Edits to an antibody Fv against a RidA family protein

The target is a RidA family protein from Actinomycetes.

Target sequence: MPRRSIEIPGLHHGKAPIPQAALVGPLLTSSGINGLDPDSGTVPSSVDEQIALIFANIGRIMDAAGGTTADIAKCTFFVRDRSARSAIDPHWVEMFPDESSRPARHTLEYALAHPLLAQCELIAYLDKR

Starting Fv, with the heavy chain (HC) and light chain (LC) each numbered sequentially: VH: QVQLVQSGAEVKKPGASVKVSCKAFGYTPFIPLLHWVRQAPGQGLEWVGWIKLFPSETRYAQKFQGRVTMTRDTSISTAYMELSRLRSDDTAVYYCARFPYIKDGESSSWGQGTMVTVSS VL: DIQMTQSPSSVSASVGDRVTIACQASQYISNNLNWYQQRPGKAPQLLIYKASYLQSGVPSRFSGSGSGTDFTLTINSLQPEDFATYYCQQDRRGIYTFGGGTKLEIK

The predicted pose of the binder on its target:
Amino acid sequence: MPRRSIEIPGLHHGKAPIPQAALVGPLLTSSGINGLDPDSGTVPSSVDEQIALIFANIGRIMDAAGGTTADIAKCTFFVRDRSARSAIDPHWVEMFPDESSRPARHTLEYALAHPLLAQCELIAYLDKR
Amino acid sequence: QVQLVQSGAEVKKPGASVKVSCKAFGYTPFIPLLHWVRQAPGQGLEWVGWIKLFPSETRYAQKFQGRVTMTRDTSISTAYMELSRLRSDDTAVYYCARFPYIKDGESSSWGQGTMVTVSS
Amino acid sequence: DIQMTQSPSSVSASVGDRVTIACQASQYISNNLNWYQQRPGKAPQLLIYKASYLQSGVPSRFSGSGSGTDFTLTINSLQPEDFATYYCQQDRRGIYTFGGGTKLEIK
Repeated sequence: MPRRSIEIPGLHHGKAPIPQAALVGPLLTSSGINGLDPDSGTVPSSVDEQIALIFANIGRIMDAAGGTTADIAKCTFFVRDRSARSAIDPHWVEMFPDESSRPARHTLEYALAHPLLAQCELIAYLDKR
Repeated sequence: QVQLVQSGAEVKKPGASVKVSCKAFGYTPFIPLLHWVRQAPGQGLEWVGWIKLFPSETRYAQKFQGRVTMTRDTSISTAYMELSRLRSDDTAVYYCARFPYIKDGESSSWGQGTMVTVSS
Repeated sequence: DIQMTQSPSSVSASVGDRVTIACQASQYISNNLNWYQQRPGKAPQLLIYKASYLQSGVPSRFSGSGSGTDFTLTINSLQPEDFATYYCQQDRRGIYTFGGGTKLEIK
């Protein structure tokens, strides 16, 4: 199975030589998904704004891979402070409004490099279209 | 905090189609779920469906399945609703709306509405 | 789709009265029920979410209750600004459905 790197203009990991995601057959896995604004190149200081951008960037990754948010099997969130967990739920419910059809979710406290307050990674399975 | 601005009023004949636009303004161009709701004169609210903008996914109320198509152009932060095979009982104000999962200080956002009149 | 039945369709009441509006879902919806207020010529505004939580800025004379299939909106001590149309709306299962509305009119 050929592997394809998924790149999104304006989203980057600094100098690290890694893509936003990789697609191997129907399996999509992401690198760290940051609250980075791809237009301005900045990470907001607010955890709420970073989480909003993380969800926007999830959508961009799925679109670039040729999938939809329905193909997401699991999201893992990393937060610097446990209090950020409640900021995830509004975006989660809006992205996945059918409570019988939500991805698996796990949230971990983690010492993220400044200025990151939150980060996500995802696993998706893309059925043939 | 999201502002929704809709296209202007339309007058159509039975059997035609109408396409209503809804442009979003705000802090982020990402609108996870944009709804369309209509209200006939003197009548109640009727949910038509929703569209996700990234990537595009749709869900329609059963009543409109087969006659409604929702699309988007993410480059200009605009969603569209097209209703085909119009009949006189499609006369209504059509709203685009965002129903965020509730958080303090944020209410639902509604466009100003687009009157669509279907008459022979 | 889930159907929402709202009753009564209209109510005549006086300032200071207590009014109760009922909403019934055709299927179990847990507490996924919102109440909206719509004044003439205006877009609807959220009043109550998750069956019983007041939206920010909504007066405490409004309250909601219920779960499962049967829900109520109660307005204690009606004020002149409360004469409007009220809608329940369910949002479970990624499908959104409004009740038929209850018009609250001045007696």

Every structure and effect described here comes from computational prediction rather than measurement.

The first mutant changes HC tyrosine 101 to asparagine, in CDR-H3. Predicted affinity for the target is reduced. The edit trades a broad aromatic ring for a small polar amide, but neither the starting design nor the mutant can be placed reliably on the target, so no contact explains the loss. The starting design remains the incumbent, the best design so far.

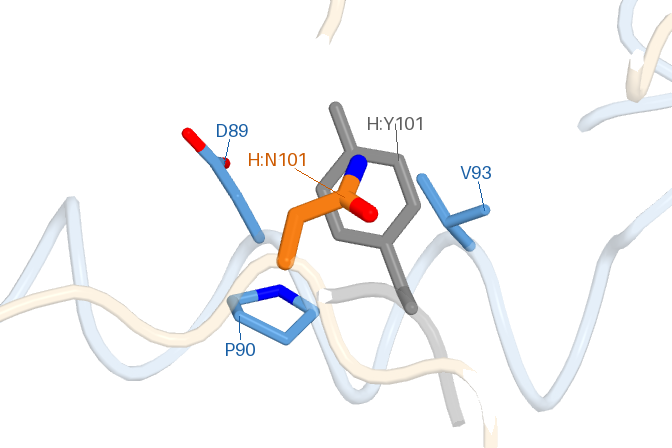
HC tyrosine 101 to asparagine beside target Asp89, Pro90 and Val93, with the old side chain gray, the new one orange and target residues blue. These views use one predicted model apiece and draw its polar contacts as dashes; the description keeps to bonds found in a majority of the models.

The next mutant combines HC proline 55 to glutamine, in CDR-H2, with LC arginine 92 to asparagine, in CDR-L3. Carrying both, the binder forms a weaker predicted interaction than the incumbent. One loop loses a backbone constraint and the other a positive charge. With the binding mode still unresolved, neither edit can be singled out.

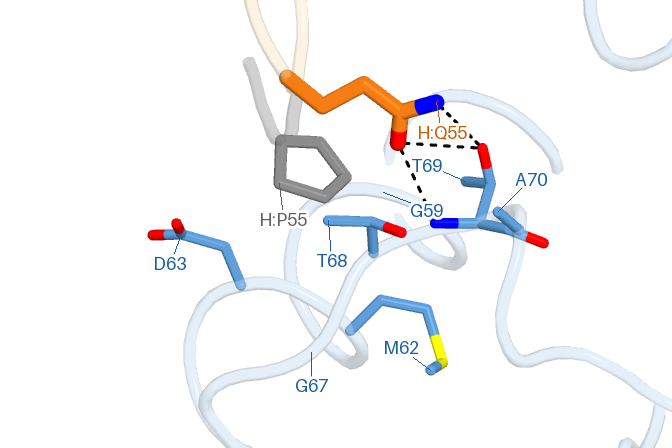
HC proline 55 to glutamine, near target Gly59, Asp63, Thr68 and Thr69.

LC asparagine 32 to aspartate follows, in CDR-L1. The upshot is a mutant expected to bind worse. The side chain keeps roughly its shape while acquiring a negative charge, but its partners are uncertain both before and after the edit.

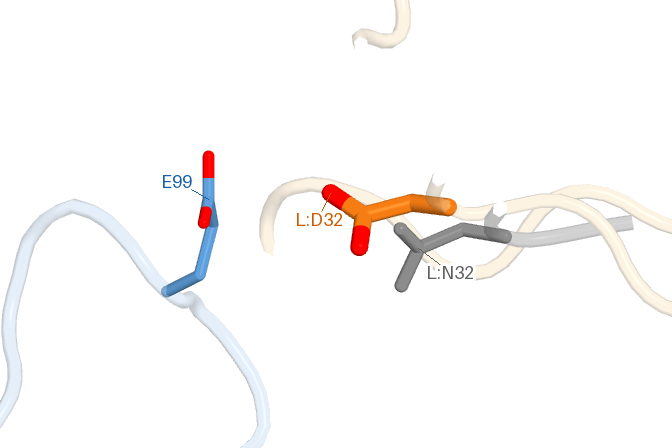
LC asparagine 32 to aspartate, with target Glu99.

Another mutant pairs HC leucine 33 to tyrosine, in CDR-H1, with LC arginine 93 to lysine, in CDR-L3. It is predicted to bind the target less well. The first edit adds aromatic bulk, and the second keeps a positive charge while giving up the guanidinium group. No dependable complex emerges to show which matters.

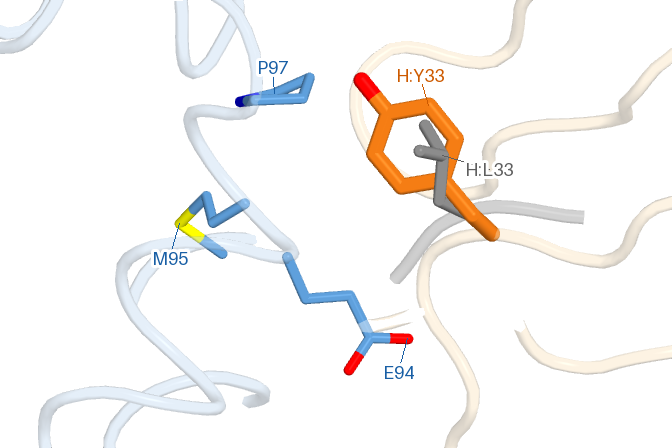
HC leucine 33 to tyrosine, beside target Glu94, Met95 and Pro97.

HC proline 55 to histidine is then combined with LC arginine 92 to tyrosine. Computed affinity after these edits is reduced. Like the earlier amides, aromatic side chains at these CDR-H2 and CDR-L3 positions leave the binder without a defined site, and the cause of the decline stays open.

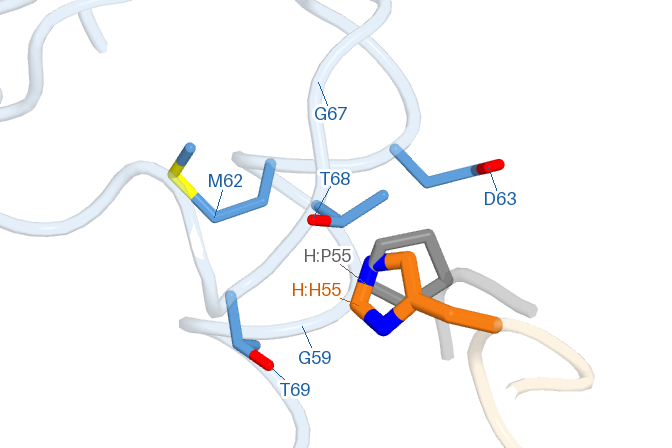
HC proline 55 to histidine, near target Gly59, Met62, Asp63 and Thr68.

The next edit is HC tryptophan 50 to isoleucine, in CDR-H2. With it, the modelled interaction is weaker than the incumbent's. A flat indole gives way to a smaller, branched side chain, which could reshape the binding surface, although the docking is too uncertain to identify a lost contact.

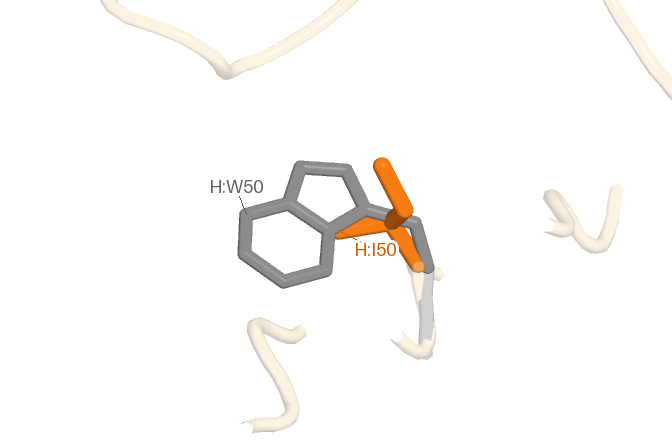
HC tryptophan 50 to isoleucine, with the earlier binder laid onto the mutant's pose and no target residue close enough to draw.

HC arginine 98 to aspartate reverses a charge at the base of CDR-H3. The prediction here is poorer binding. An arginine in this position often supports the loop's conformation, but with no trustworthy arrangement for either complex, that explanation is conjecture. The starting design is still the incumbent.

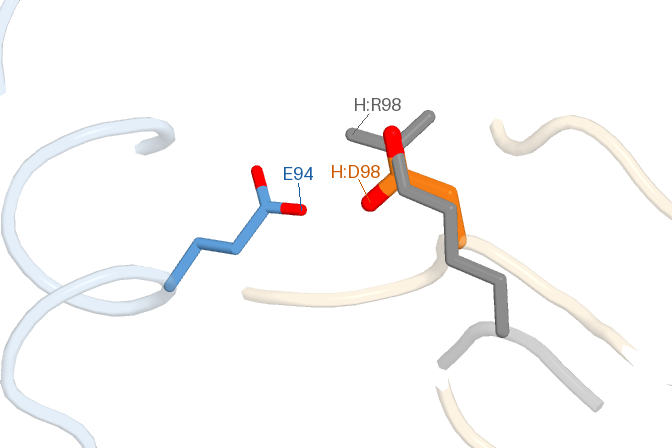
HC arginine 98 to aspartate, with target Glu94.

The next mutant changes HC proline 32 to leucine, in CDR-H1. It is expected to bind the target better. The proline design has no settled position, whereas HC Leu32 rests against target Phe55, His91, Glu94 and Met95, where two helical stretches meet. Leucine reaches farther than proline, and its nonpolar branches suit the phenylalanine ring and the methionine side chain. It plausibly anchors the binder, and freeing the backbone from proline's ring may also help. This mutant becomes the incumbent.

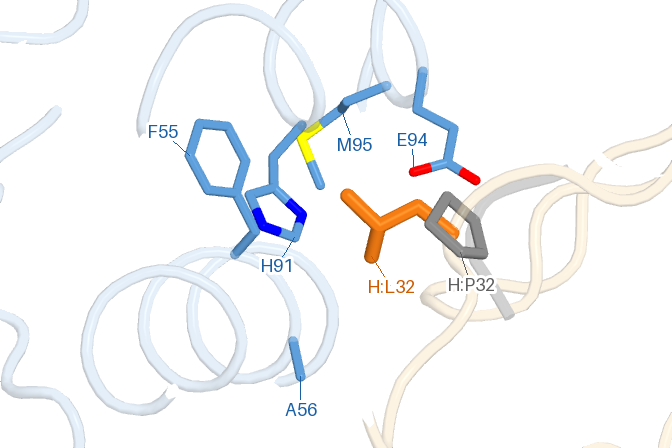
HC proline 32 to leucine, among target Phe55, Ala56, His91, Glu94 and Met95.

On that background, HC lysine 52 to asparagine, in CDR-H2, is combined with HC tyrosine 101 to leucine, in CDR-H3. Predicted affinity is sharply reduced. In the incumbent, HC Lys52 hydrogen bonds to target Thr69 and to the backbone of target Met95, also lying against that methionine, while HC Tyr101 touches target Val93. The mutant no longer docks convincingly. Lost reach in CDR-H2, the lost ring in CDR-H3 or both could be responsible, and neither edit is kept.

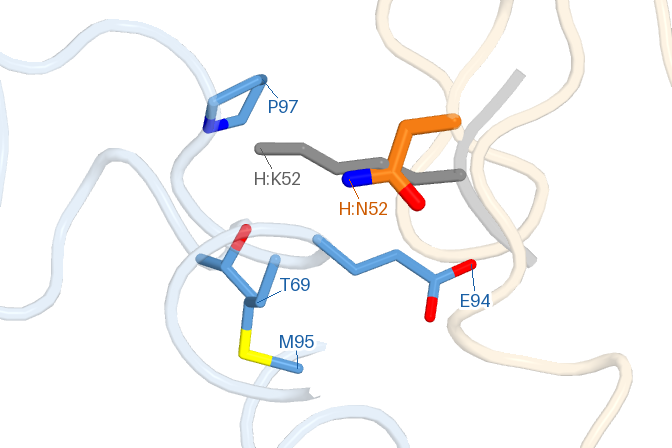
HC lysine 52 to asparagine, near target Thr69, Glu94, Met95 and Pro97.

HC glutamate 57 to leucine alters another CDR-H2 position. Carrying it, the binder forms a far weaker predicted interaction than the incumbent. The glutamate lies against target Thr68 and hydrogen bonds to both the backbone and side chain of target Thr69, where a loop enters a helix. Such a site suits a carboxylate, which can accept bonds from an exposed backbone amide and a hydroxyl. Leucine's side chain can do neither, which likely explains why the mutant loses its defined binding mode. The glutamate stays.

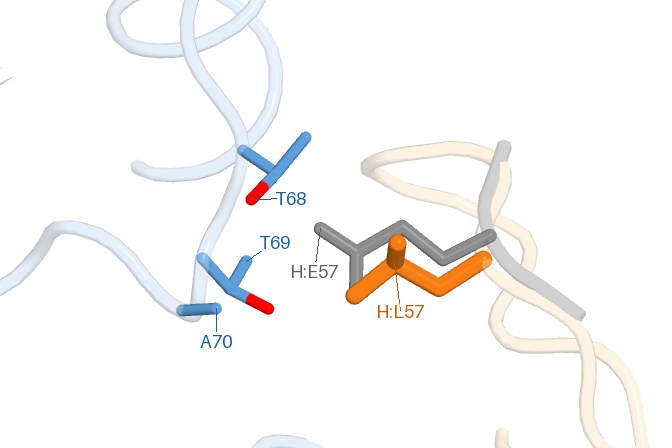
HC glutamate 57 to leucine, with the mutant laid onto the earlier design's pose beside target Thr68, Thr69 and Ala70.

HC proline 55 to alanine comes next. The upshot is better predicted binding. The proline presses against target Gly59, Asp63 and Thr68, whereas alanine only grazes target Gly59, Asp63 and Thr69. The gains appear elsewhere: HC Phe54 forms a main-chain hydrogen bond with the backbone of target Arg60, HC Ser56 hydrogen bonds to target Asp63, and HC Tyr27 meets target Glu49. A small, less constrained residue seems to let CDR-H2 settle along the helix. The bulkier glutamine and histidine are compatible with this reading, though both came with another edit and without HC Leu32. The alanine joins the incumbent.

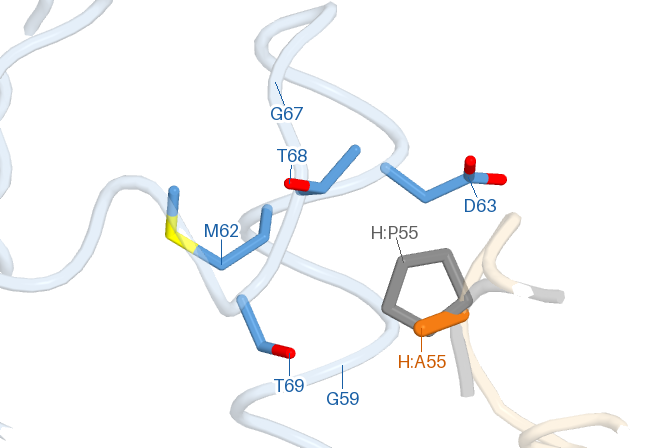
HC proline 55 to alanine, near target Gly59, Asp63, Thr68 and Thr69.

The following mutant joins HC phenylalanine 54 to tyrosine, in CDR-H2, with HC glutamate 106 to proline, in CDR-H3. It is predicted to bind more strongly. Tyrosine preserves the phenylalanine's packing against target Ala56 and Arg60 and its backbone bond to that arginine. HC position 106 has no persistent target contact in either form. CDR-H3 nevertheless shifts its contacts: HC Ile102 picks up target Pro90, HC Tyr101 leaves target Asp89 and Pro90, and HC Lys103 leaves target Ser86. Proline may reshape the loop, but the contacts do not clearly explain the gain, and neither edit can be credited alone. Both are carried forward.

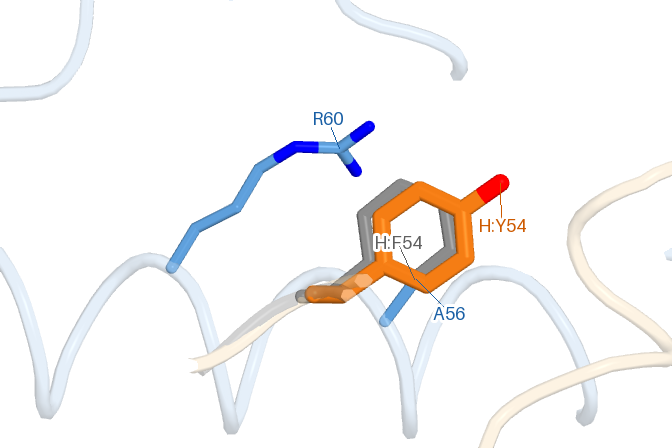
HC phenylalanine 54 to tyrosine, with target Ala56 and Arg60.

HC tyrosine 54 to alanine is next paired with LC arginine 92 to glycine. Modelled affinity is reduced. The alanine touches target Ala56 and Gly59 but gives up the packing and backbone bond with target Arg60. In CDR-L3, glycine replaces the arginine's packing and salt bridge at target Glu99 with a hydrogen bond between backbones. HC Ile102 gains target Asp89, while HC Tyr27, Pro29 and Phe30 lose target Leu53, Ala52 and Asp48, respectively. Removing the ring, the charge pair or both appears to loosen the wider interface, and the incumbent stands.

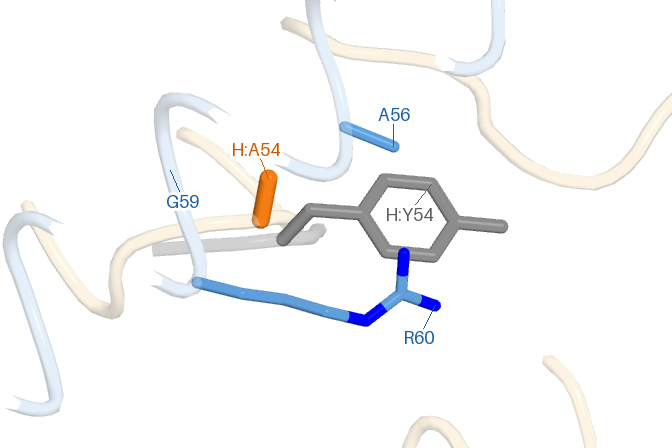
HC tyrosine 54 to alanine, beside target Ala56, Gly59 and Arg60.

HC lysine 52 to asparagine now appears on its own. With this edit, the computed interaction is far weaker than the incumbent's. Asparagine merely brushes target Thr69, losing the lysine's hydrogen bonds there and to the backbone of target Met95, along with its packing on that methionine. The disruption spreads to CDR-H1, where HC Leu32 parts from target Phe55 and His91, and HC Phe30 from target Asp48. Lysine's length and terminal amine apparently bridge a gap that a short amide cannot. This edit could account for the earlier loss alongside HC Leu101, whose own effect remains unknown. The lysine is retained.

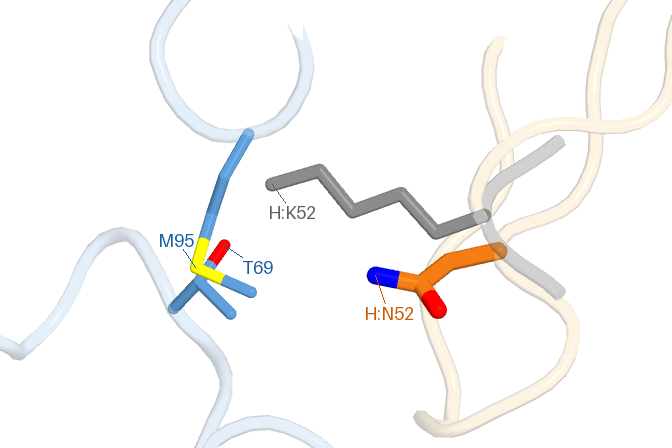
HC lysine 52 to asparagine, with target Thr69 and Met95.

Another mutant changes HC isoleucine 102 to threonine, in CDR-H3. It is expected to bind the target worse. Isoleucine lies against the nonpolar ring of target Pro90, while the smaller, more polar threonine holds no lasting contact. HC Tyr101 takes up that proline, but HC Tyr27 loses target Leu53 and HC Phe30 loses target Glu49. The substitute contact apparently fails to make up for the isoleucine, and the edit is dropped.

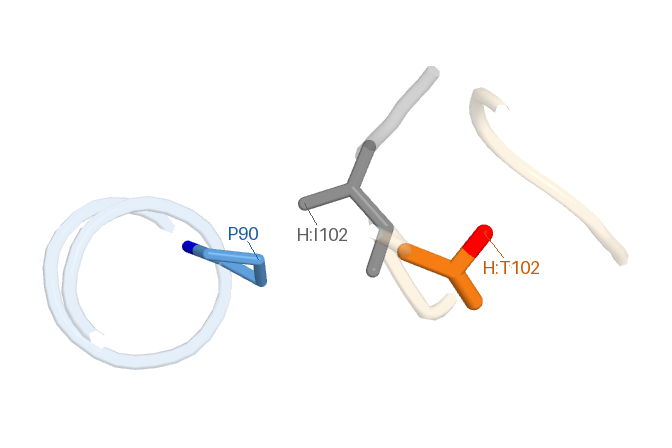
HC isoleucine 102 to threonine, with target Pro90.

The best design overall carries four HC edits: proline 32 to leucine, phenylalanine 54 to tyrosine, proline 55 to alanine and glutamate 106 to proline. It is predicted to bind far better than the starting design, with moderate confidence in the modelled interface.

Its sequence: VH: QVQLVQSGAEVKKPGASVKVSCKAFGYTPFILLLHWVRQAPGQGLEWVGWIKLYASETRYAQKFQGRVTMTRDTSISTAYMELSRLRSDDTAVYYCARFPYIKDGPSSSWGQGTMVTVSS VL: DIQMTQSPSSVSASVGDRVTIACQASQYISNNLNWYQQRPGKAPQLLIYKASYLQSGVPSRFSGSGSGTDFTLTINSLQPEDFATYYCQQDRRGIYTFGGGTKLEIK

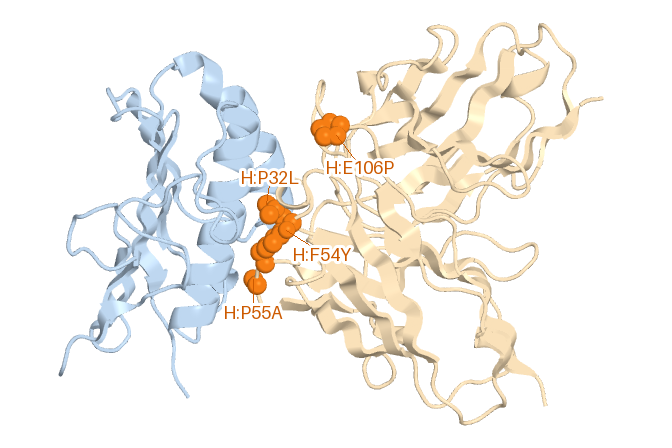
The whole final complex, with the target pale blue, the binder pale orange and side chains that differ from the start as orange spheres.

Against this target, the predictions favor nonpolar packing on the helices, bordered by well-placed polar groups. The clearest preferences are leucine at HC 32, against target Phe55, His91 and Met95; a long donor, lysine, at HC 52, spanning target Thr69 and Met95; and an acceptor, glutamate, at HC 57, facing target Thr69. They also favor a small alanine at HC 55 and a hydrophobic isoleucine at HC 102, against target Pro90.

Support for an aromatic ring at HC 54, proline at HC 106 and arginine at LC 92 comes only from paired edits. In the final model, positive side chains meet the target's acidic residues, with LC Arg92, LC Arg93 and framework HC Arg72 forming salt bridges to target Glu99, Asp98 and Asp63, respectively. The predictions argue against proline at HC 32 or 55, a smaller polar residue at HC 102 and, most strongly, a short amide at HC 52 or a nonpolar side chain at HC 57.